# Editing a minibinder against an HNH endonuclease motif protein

The starting design was an 88-residue minibinder that laid four strands against loops and a helix of its target, an HNH endonuclease signature motif containing protein from Atopobiaceae.

Target sequence, possibly a single domain: MATDPRRKNGARRNAIRKRIASLGLPCALCGAPIDYTLGAGEPLSFEVDEIVPVSLGGNPLDISNCQPAHRHCNLKRSNMTMQQWRSREAATKARQAPNKTTTQW

Starting binder: DKLEEVYELLKKELPGAKFNLNYFPETKRFYLRAFSEKDGNIIEVAVEFRQKGDKFEILKISIMPEGKKPEELRKLAEKIIEKIKALQ

Co-folded model of the target and the binder:
């Protein structure tokens, strides 16, 4: 809380949100498209995600540290580094796709 | 490879820009983003690539100029887009 400048600078945070949304990019965490018209409570709605999490010293008011994500993906990532997130997603993909253990049978 | 060529082009056209690269192994897509901020003028460039074997294909170029003279920034943005397309 004391280290979360997002709460202190709502107008600047909203401007970053609008700028990122204007590019129409897919979710930076899962790569799937974002429907930017979805309401803020929806699991697939747009949220601004920090590349370096605020809890790890990332600046949420630096647009170069911000990327678009689904709300669901953002919550799943929590405060992981992007490297931790990629490792987790690689492990998840291995479980969903056939692997040597699964395909051998 | 085209990913490296686009990166070097953006470094040249947007001196001091900050870069971020996202990779999605399920679709073999890369998203290269460059952020430039100078004197209240901002340009963000995003280029989507797909890896086909050992080569990269440019799929989409997105750019967002914002600043005090938005039409001049838009013209610069269009110039950058044309230069990236010329690498295809």
């Amino acid at each position: 809380m004391a280290t979360d400048p997002r709460r202190k600078n709502g107008a600047r945070r909203n401007a970053i949100r609008k700028r990122i949304a204007s590019l129409g990019l897919p979710c930076a965490l899962c790569g799937a498209p974002i429907d930017y018209t979805l309401g803020a409570g929806e699991p697939l709605s747009f949220e601004v995600d920090e590349i370096v999490p605020v809890s790890l010293g990332g600046n949420p008011l630096d647009i170069s540290n911000c990327q678009p994500a689904h709300r669901h993906c953002n919550l799943k990532r929590s405060n992981m580094t992007m490297q931790q997130w990629r490792s987790r997603e690689a492990a998840t993909k291995a479980r969903q796709a056939p692997n040597k253990t699964t395909t051998q049978w | 490879d085209k990913l490296e060529e686009v990166y070097e082009l953006l470094k040249k056209e947007l001196p001091g820009a900050k870069f971020n690269l996202n990779y999605f192994p399920e679709t073999k897509r890369f998203y290269l983003r460059a952020f430039s901020e100078k004197d209240g003028n901002i340009i963000e460039v995003a280029v989507e690539f797909r890896q086909k074997g050992d080569k990269f294909e440019i799929l989409k170029i997105s750019i967002m100029p914002e600043g005090k003279k938005p039409e001049e920034l838009r013209k610069l943005a269009e110039k950058i887009i044309e230069k990236i397309k010329a690498l295809q």

Strands 1 and 2 covered the target's loops around L25 to G31, I51 and D62 to S64, with binder R33 reaching the backbone of target C66. Strands 3 and 4 met the target helix bearing R19 and L23. All structures and outcomes here were computed, not measured.

1. F35V/S62V changed a phenylalanine resting on target I63 and S64 and a serine that grazed target L23. The variant ranked better and became the parent. V35 kept the S64 contact and V62 packed against L23, while binder R33 and I42 reached target I63 and binder E44 paired with target R19. Valine suits strands and probably covered the leucine better, though neither edit was tested alone.

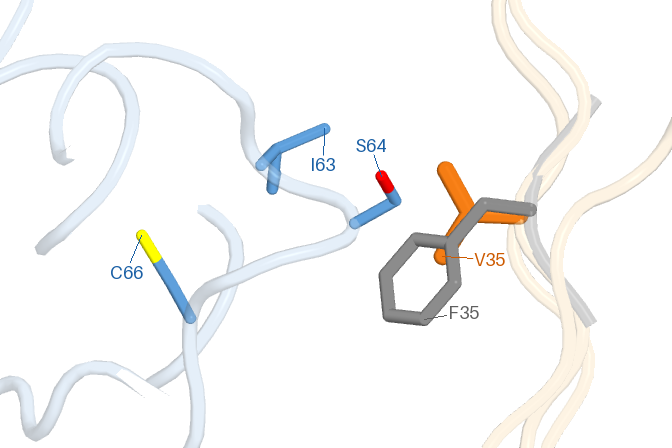
F35V beside target I63, S64 and C66, with the old side chain gray, the new one orange and target residues blue. Only one of the repeated predictions is pictured each time, with dashes for its possible hydrogen bonds; the description keeps to bonds found in a majority of the models.

2. K18V/P25E replaced a lysine now lying against target S64 and a loop proline with no steady partner. Predicted binding was weaker, and the parent stayed. V18 still touched S64, E25 found no lasting contact, and binder Y7 and L32 picked up target W105. These contacts do not explain the decline; the proline may have helped shape its loop.

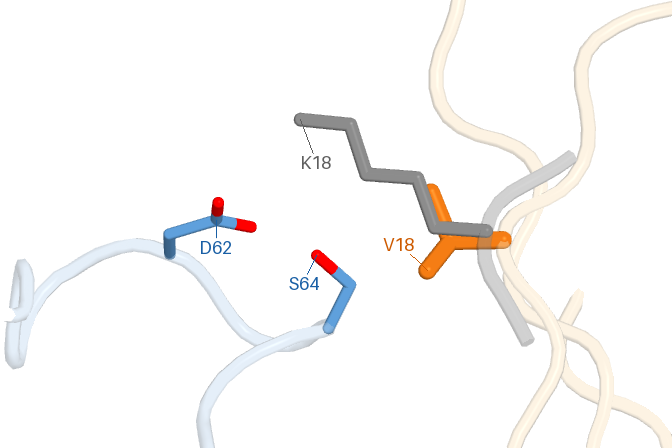
K18V with target D62 and S64.

3. K18V/N20R/E44Q combined the same lysine edit with changes to an asparagine on target I51 and a glutamate that paired with target R19 and touched L23 and I63. It ranked higher, and all three edits were carried forward. V18 stayed on target S64, and R20 kept I51 while adding a hydrogen bond to the S64 backbone. Q44 packed against R19 and L23, trading the salt bridge for a bond to the R19 backbone. The new bonds may have outweighed contacts lost elsewhere, including those to I63.

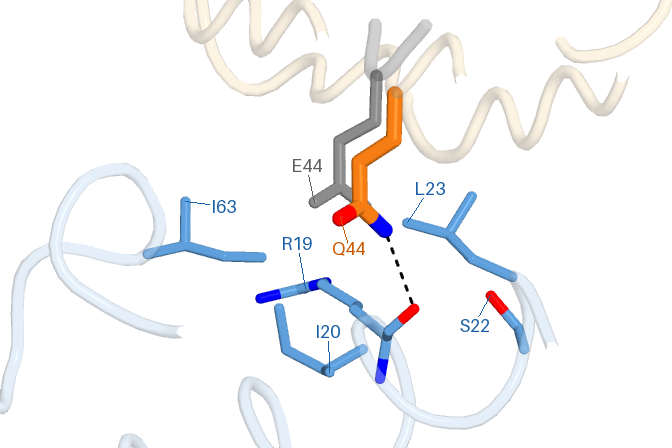
E44Q among target R19, L23 and I63.

4. F24Y/V62I/E66P altered the ring lying over target A28, C30 and G31, the valine on target L23 and the glutamate paired with target R19. This variant ranked far worse and was dropped. The binder sat differently, with Y24 at target C73 and R77, I62 brushing A28 and G31, and P66 on L23 and L25. Proline removes both the charge and a backbone NH, so it plausibly unsettled strand 4, although the other edits may have contributed.

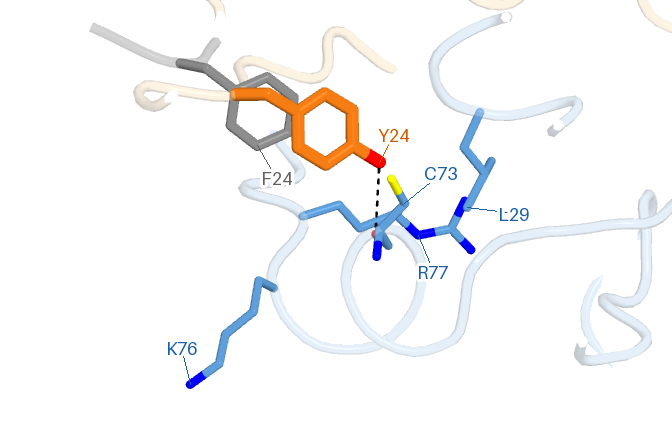
F24Y in superposed models, with target L29, C73, K76 and R77.

5. R20I/F30S exchanged the arginine that touched target I51 and bonded to the S64 backbone, along with a phenylalanine lacking any steady target contact. Predicted binding was stronger, making this the new parent. Binder I20 kept the I51 contact without the hydrogen bond, so that bond was evidently dispensable. A branched, strand-favoring hydrophobe seems a natural partner for I51, but binder S30, though it made no steady contact, could have acted through the fold.

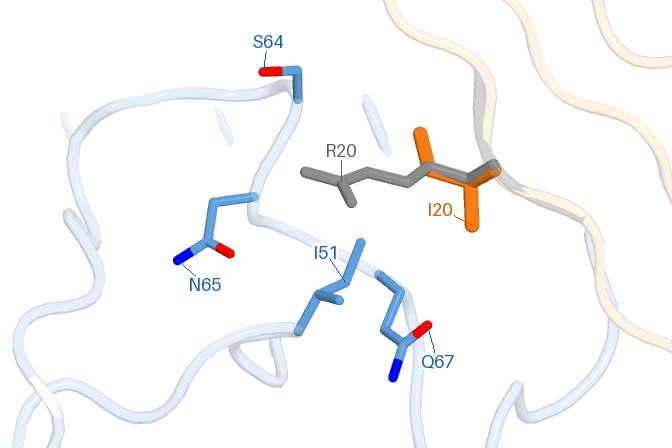
R20I with target I51, S64, N65 and Q67.

6. R33V/Q44V replaced two residues that touched target L23 and hydrogen-bonded to the target backbone, at C66 and R19 respectively. The variant was a far poorer predicted binder and was not kept. It could not be placed reliably on the target. Valine side chains are short and cannot make either bond, which probably mattered.

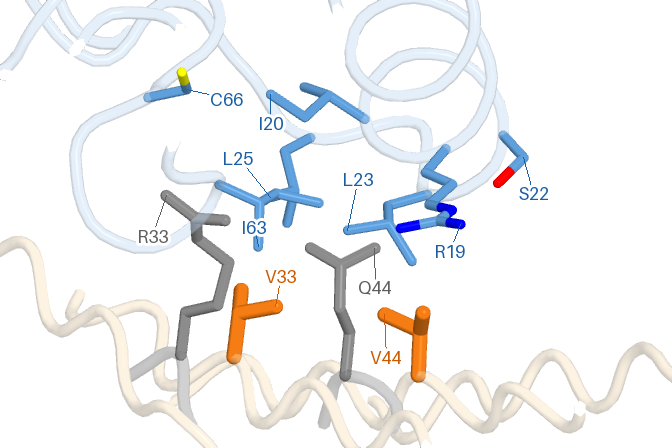
R33V/Q44V with target R19, L23, I63 and C66.

7. E26L/R33K changed a loop glutamate salt-bridged to target K93 and the arginine at target L23 and C66. It ranked lower, leaving the parent in place. K33 preserved both of the arginine's contacts, whereas L26 touched K93 with no charge to offer. The lost salt bridge is the visible suspect, though lysine may also be an imperfect substitute for arginine.

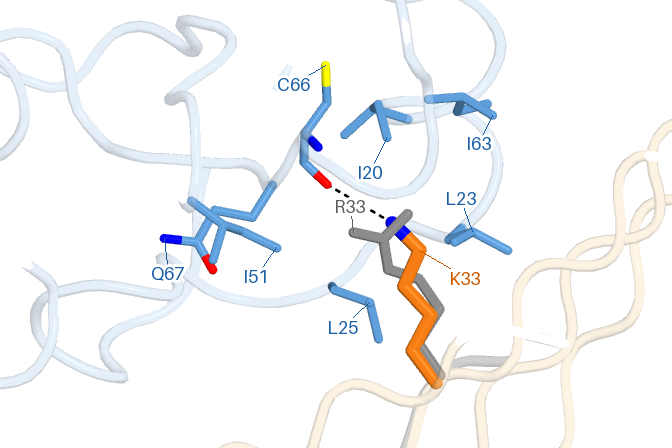
R33K among target L23, L25, I63 and C66.

8. N22Y/V35Y/Q44V edited an asparagine that skimmed target A28 and Q67, the valine on target S64 and the glutamine at target R19 and L23. The combination was predicted to be severely damaging and was discarded. No dependable binding arrangement emerged. Two tyrosines may have crowded the sheet's face, and Q44V again removed a hydrogen-bonding side chain.

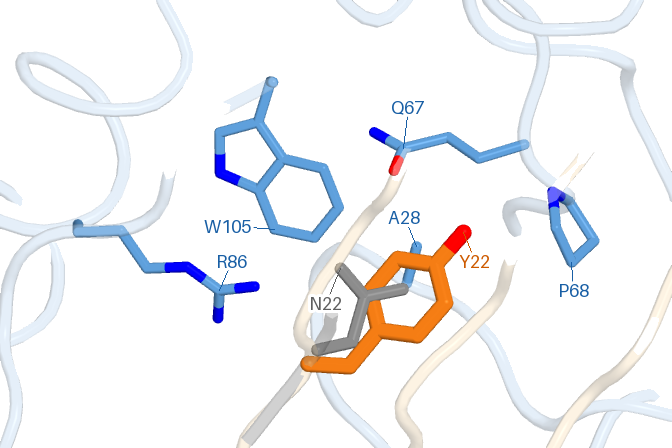
N22Y with target A28, Q67, R86 and W105.

9. L21D/R33V replaced a leucine against target W105 and the arginine bonded to target C66. This ranked far below the parent, which was retained. With the binder's position uncertain, I can only infer that aspartate was a poor replacement for a strand hydrophobe beside tryptophan, or that the arginine's reach was missed.

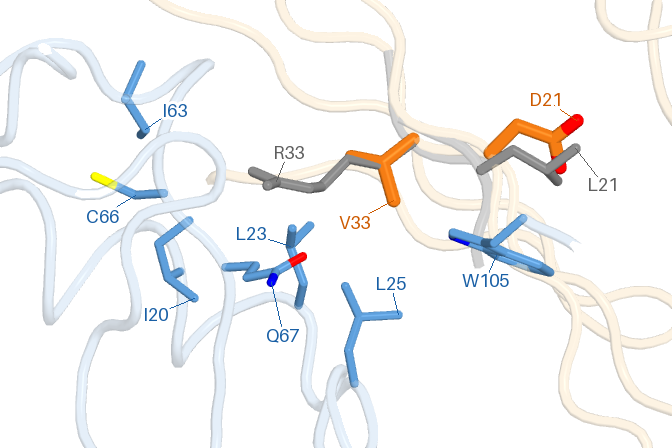
L21D/R33V in superposed models, with target L23, C66 and W105.

10. F24M/R33E/V35I changed the ring over target A28, C30 and G31, the arginine at target C66 and the valine on target S64. Predicted binding was much weaker, and the edits were dropped. There was no trustworthy complex to inspect. Glutamate cannot donate a hydrogen bond to a backbone carbonyl as arginine can, but the loss of the flat ring could also have counted.

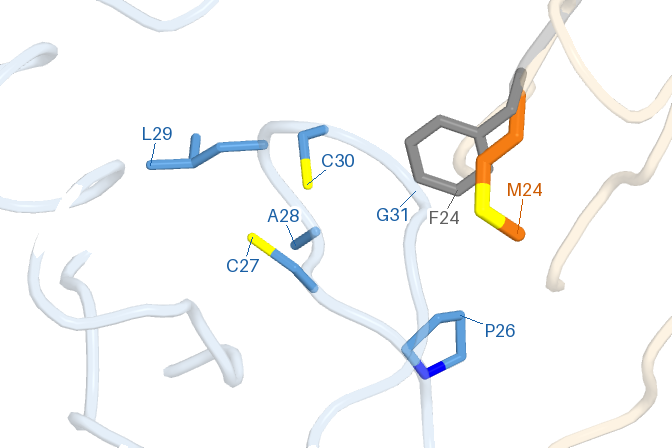
F24M in superposed models, with target P26 through G31.

11. Q44R/V62F/E66D altered three residues facing the target helix: the glutamine bonded to its R19 backbone, the valine on its L23 and the glutamate paired with its R19. The variant ranked far lower and was set aside. Its placement was unresolved. Perhaps the two larger side chains did not fit, or the new arginine repelled R19 while the shorter aspartate reached it less well.

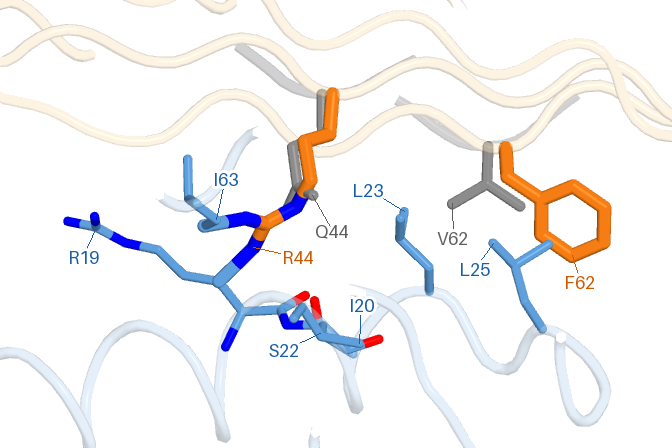
Q44R/V62F with target R19, S22, L23 and L25.

12. Y23L/V62M replaced a tyrosine in glancing contact with target T103 and Q104 and the valine on target L23. The pair was predicted to be tolerated, ranking about level, so the parent stayed. The new leucine had no steady partner, and M62 still covered target L23. The binder shifted, its K28 reaching target C30 and G31 and its R33 the I63 backbone, while its E26 lost packing against K93. Gains and losses may have cancelled.

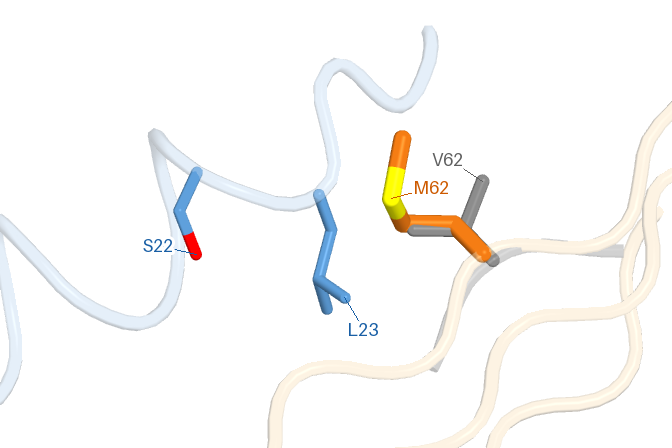
V62M beside target S22 and L23.

13. F24R/M64F exchanged the phenylalanine on target A28, C30 and G31 and a methionine on target S22 and L23. The result was a much poorer predicted binder, and it was not kept. No clear docking position was found. Arginine probably suited that uncharged loop patch badly, and a rigid ring may have fitted the helix less easily than methionine.

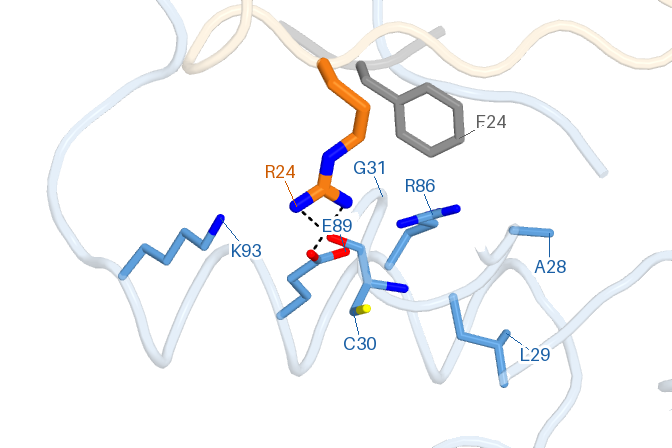
F24R with target A28, C30, G31, R86 and E89.

14. L21Y/Y31L/A46S changed the leucine on target W105, a tyrosine across target L25 and P26, and an alanine on that same L25. It ranked far worse and was dropped. Contacts could not be assigned with confidence. Removing the ring and adding a hydroxyl may have spoiled the nonpolar cover over L25, though added bulk at binder position 21 is another candidate.

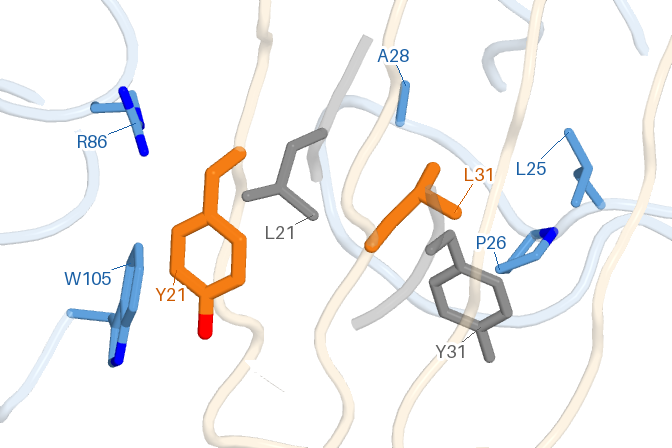
L21Y/Y31L with target L25, P26 and W105.

15. M64S/E66M replaced the methionine on target S22 and L23 and the glutamate salt-bridged to target R19. Predicted binding weakened, so the parent remained. The new serine hydrogen-bonded to S22 but no longer covered L23, and M66 lay against R19 without pairing charges. The added bond apparently did not repay those losses.

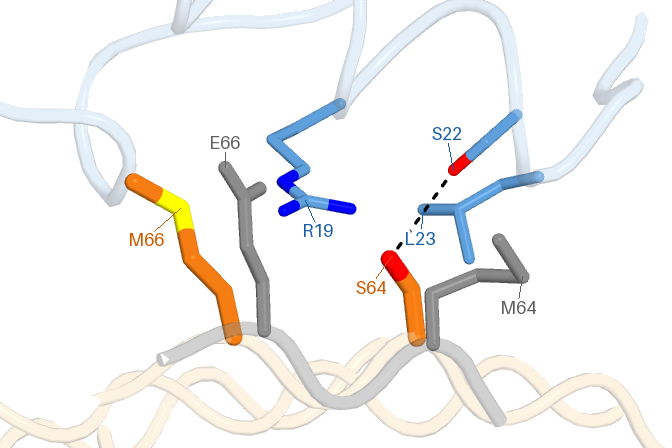
M64S/E66M with target R19, S22 and L23.

16. L21I/E66I put isoleucine in place of the leucine on target W105 and the glutamate at target R19. These edits were predicted to be very damaging and were discarded. I21 left W105 and only brushed target R86, while I66 kept a packing contact with R19. Losing the tryptophan contact and the salt bridge together is a plausible cause.

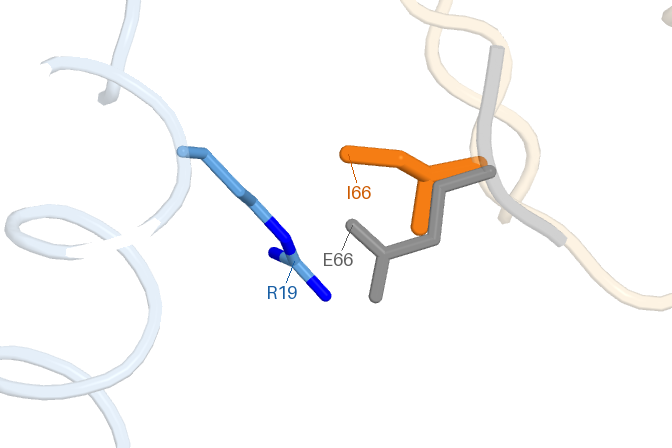
E66I beside target R19.

17. V18W/F24H altered the valine on target S64 and the phenylalanine over target A28, C30 and G31. It ranked far below the parent and was not kept. In a shifted complex, W18 met target M82 and R86, and H24 touched target P26, G31 and P33, bonding to the G31 backbone. Binder R33, V35 and I42 lost their packing on target L23, S64 and R19, suggesting that the new contacts came at the expense of the central ones.

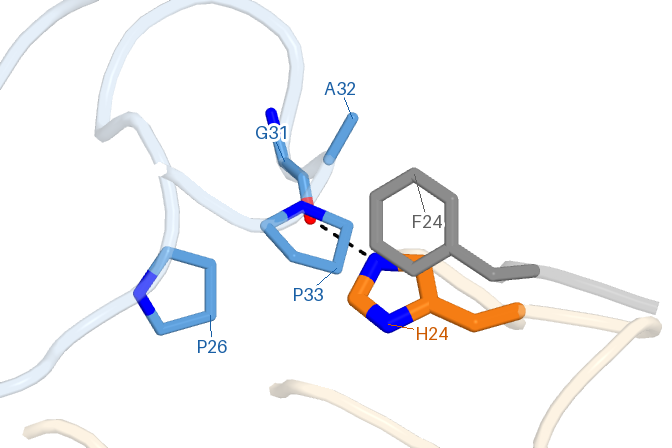
F24H in superposed models, with target P26, G31, A32 and P33.

The best design overall was variant 5, which carried K18V/R20I on strand 1 by way of N20R and differed from the start by K18V/N20I/F30S/F35V/E44Q/S62V. It ranked far better than the starting design, and its interface was predicted with confidence.

Final binder: DKLEEVYELLKKELPGAVFILNYFPETKRSYLRAVSEKDGNIIQVAVEFRQKGDKFEILKIVIMPEGKKPEELRKLAEKIIEKIKALQ

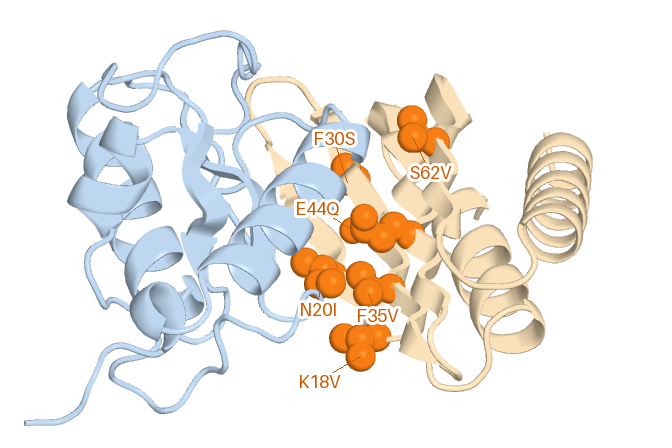
The final complex, with the target pale blue, the binder pale orange and side chains that differ from the start as orange spheres.

For this target, the predictions favored a sheet of mostly modest hydrophobic side chains with a few well-placed polar ones. Because edits always came in groups, each preference is an inference. Target L23 was best served by binder V62 and M64, with methionine also tolerated at 62, and target L25 and P26 by binder Y31 and A46. Branched residues at binder positions 18, 20 and 35 suited target S64 and I51, while binder F24 covered the A28 to G31 loop and binder L21 met W105.

The favored polar contacts ran from binder R33 and Q44 to the target backbone, and from binder E26 and E66 to target K93 and R19. The predictions argued against variants that removed those glutamates, shortened R33 or reversed its charge, replaced L21 or F24, or put bulky aromatics at binder positions 18, 22, 35, 62 or 64.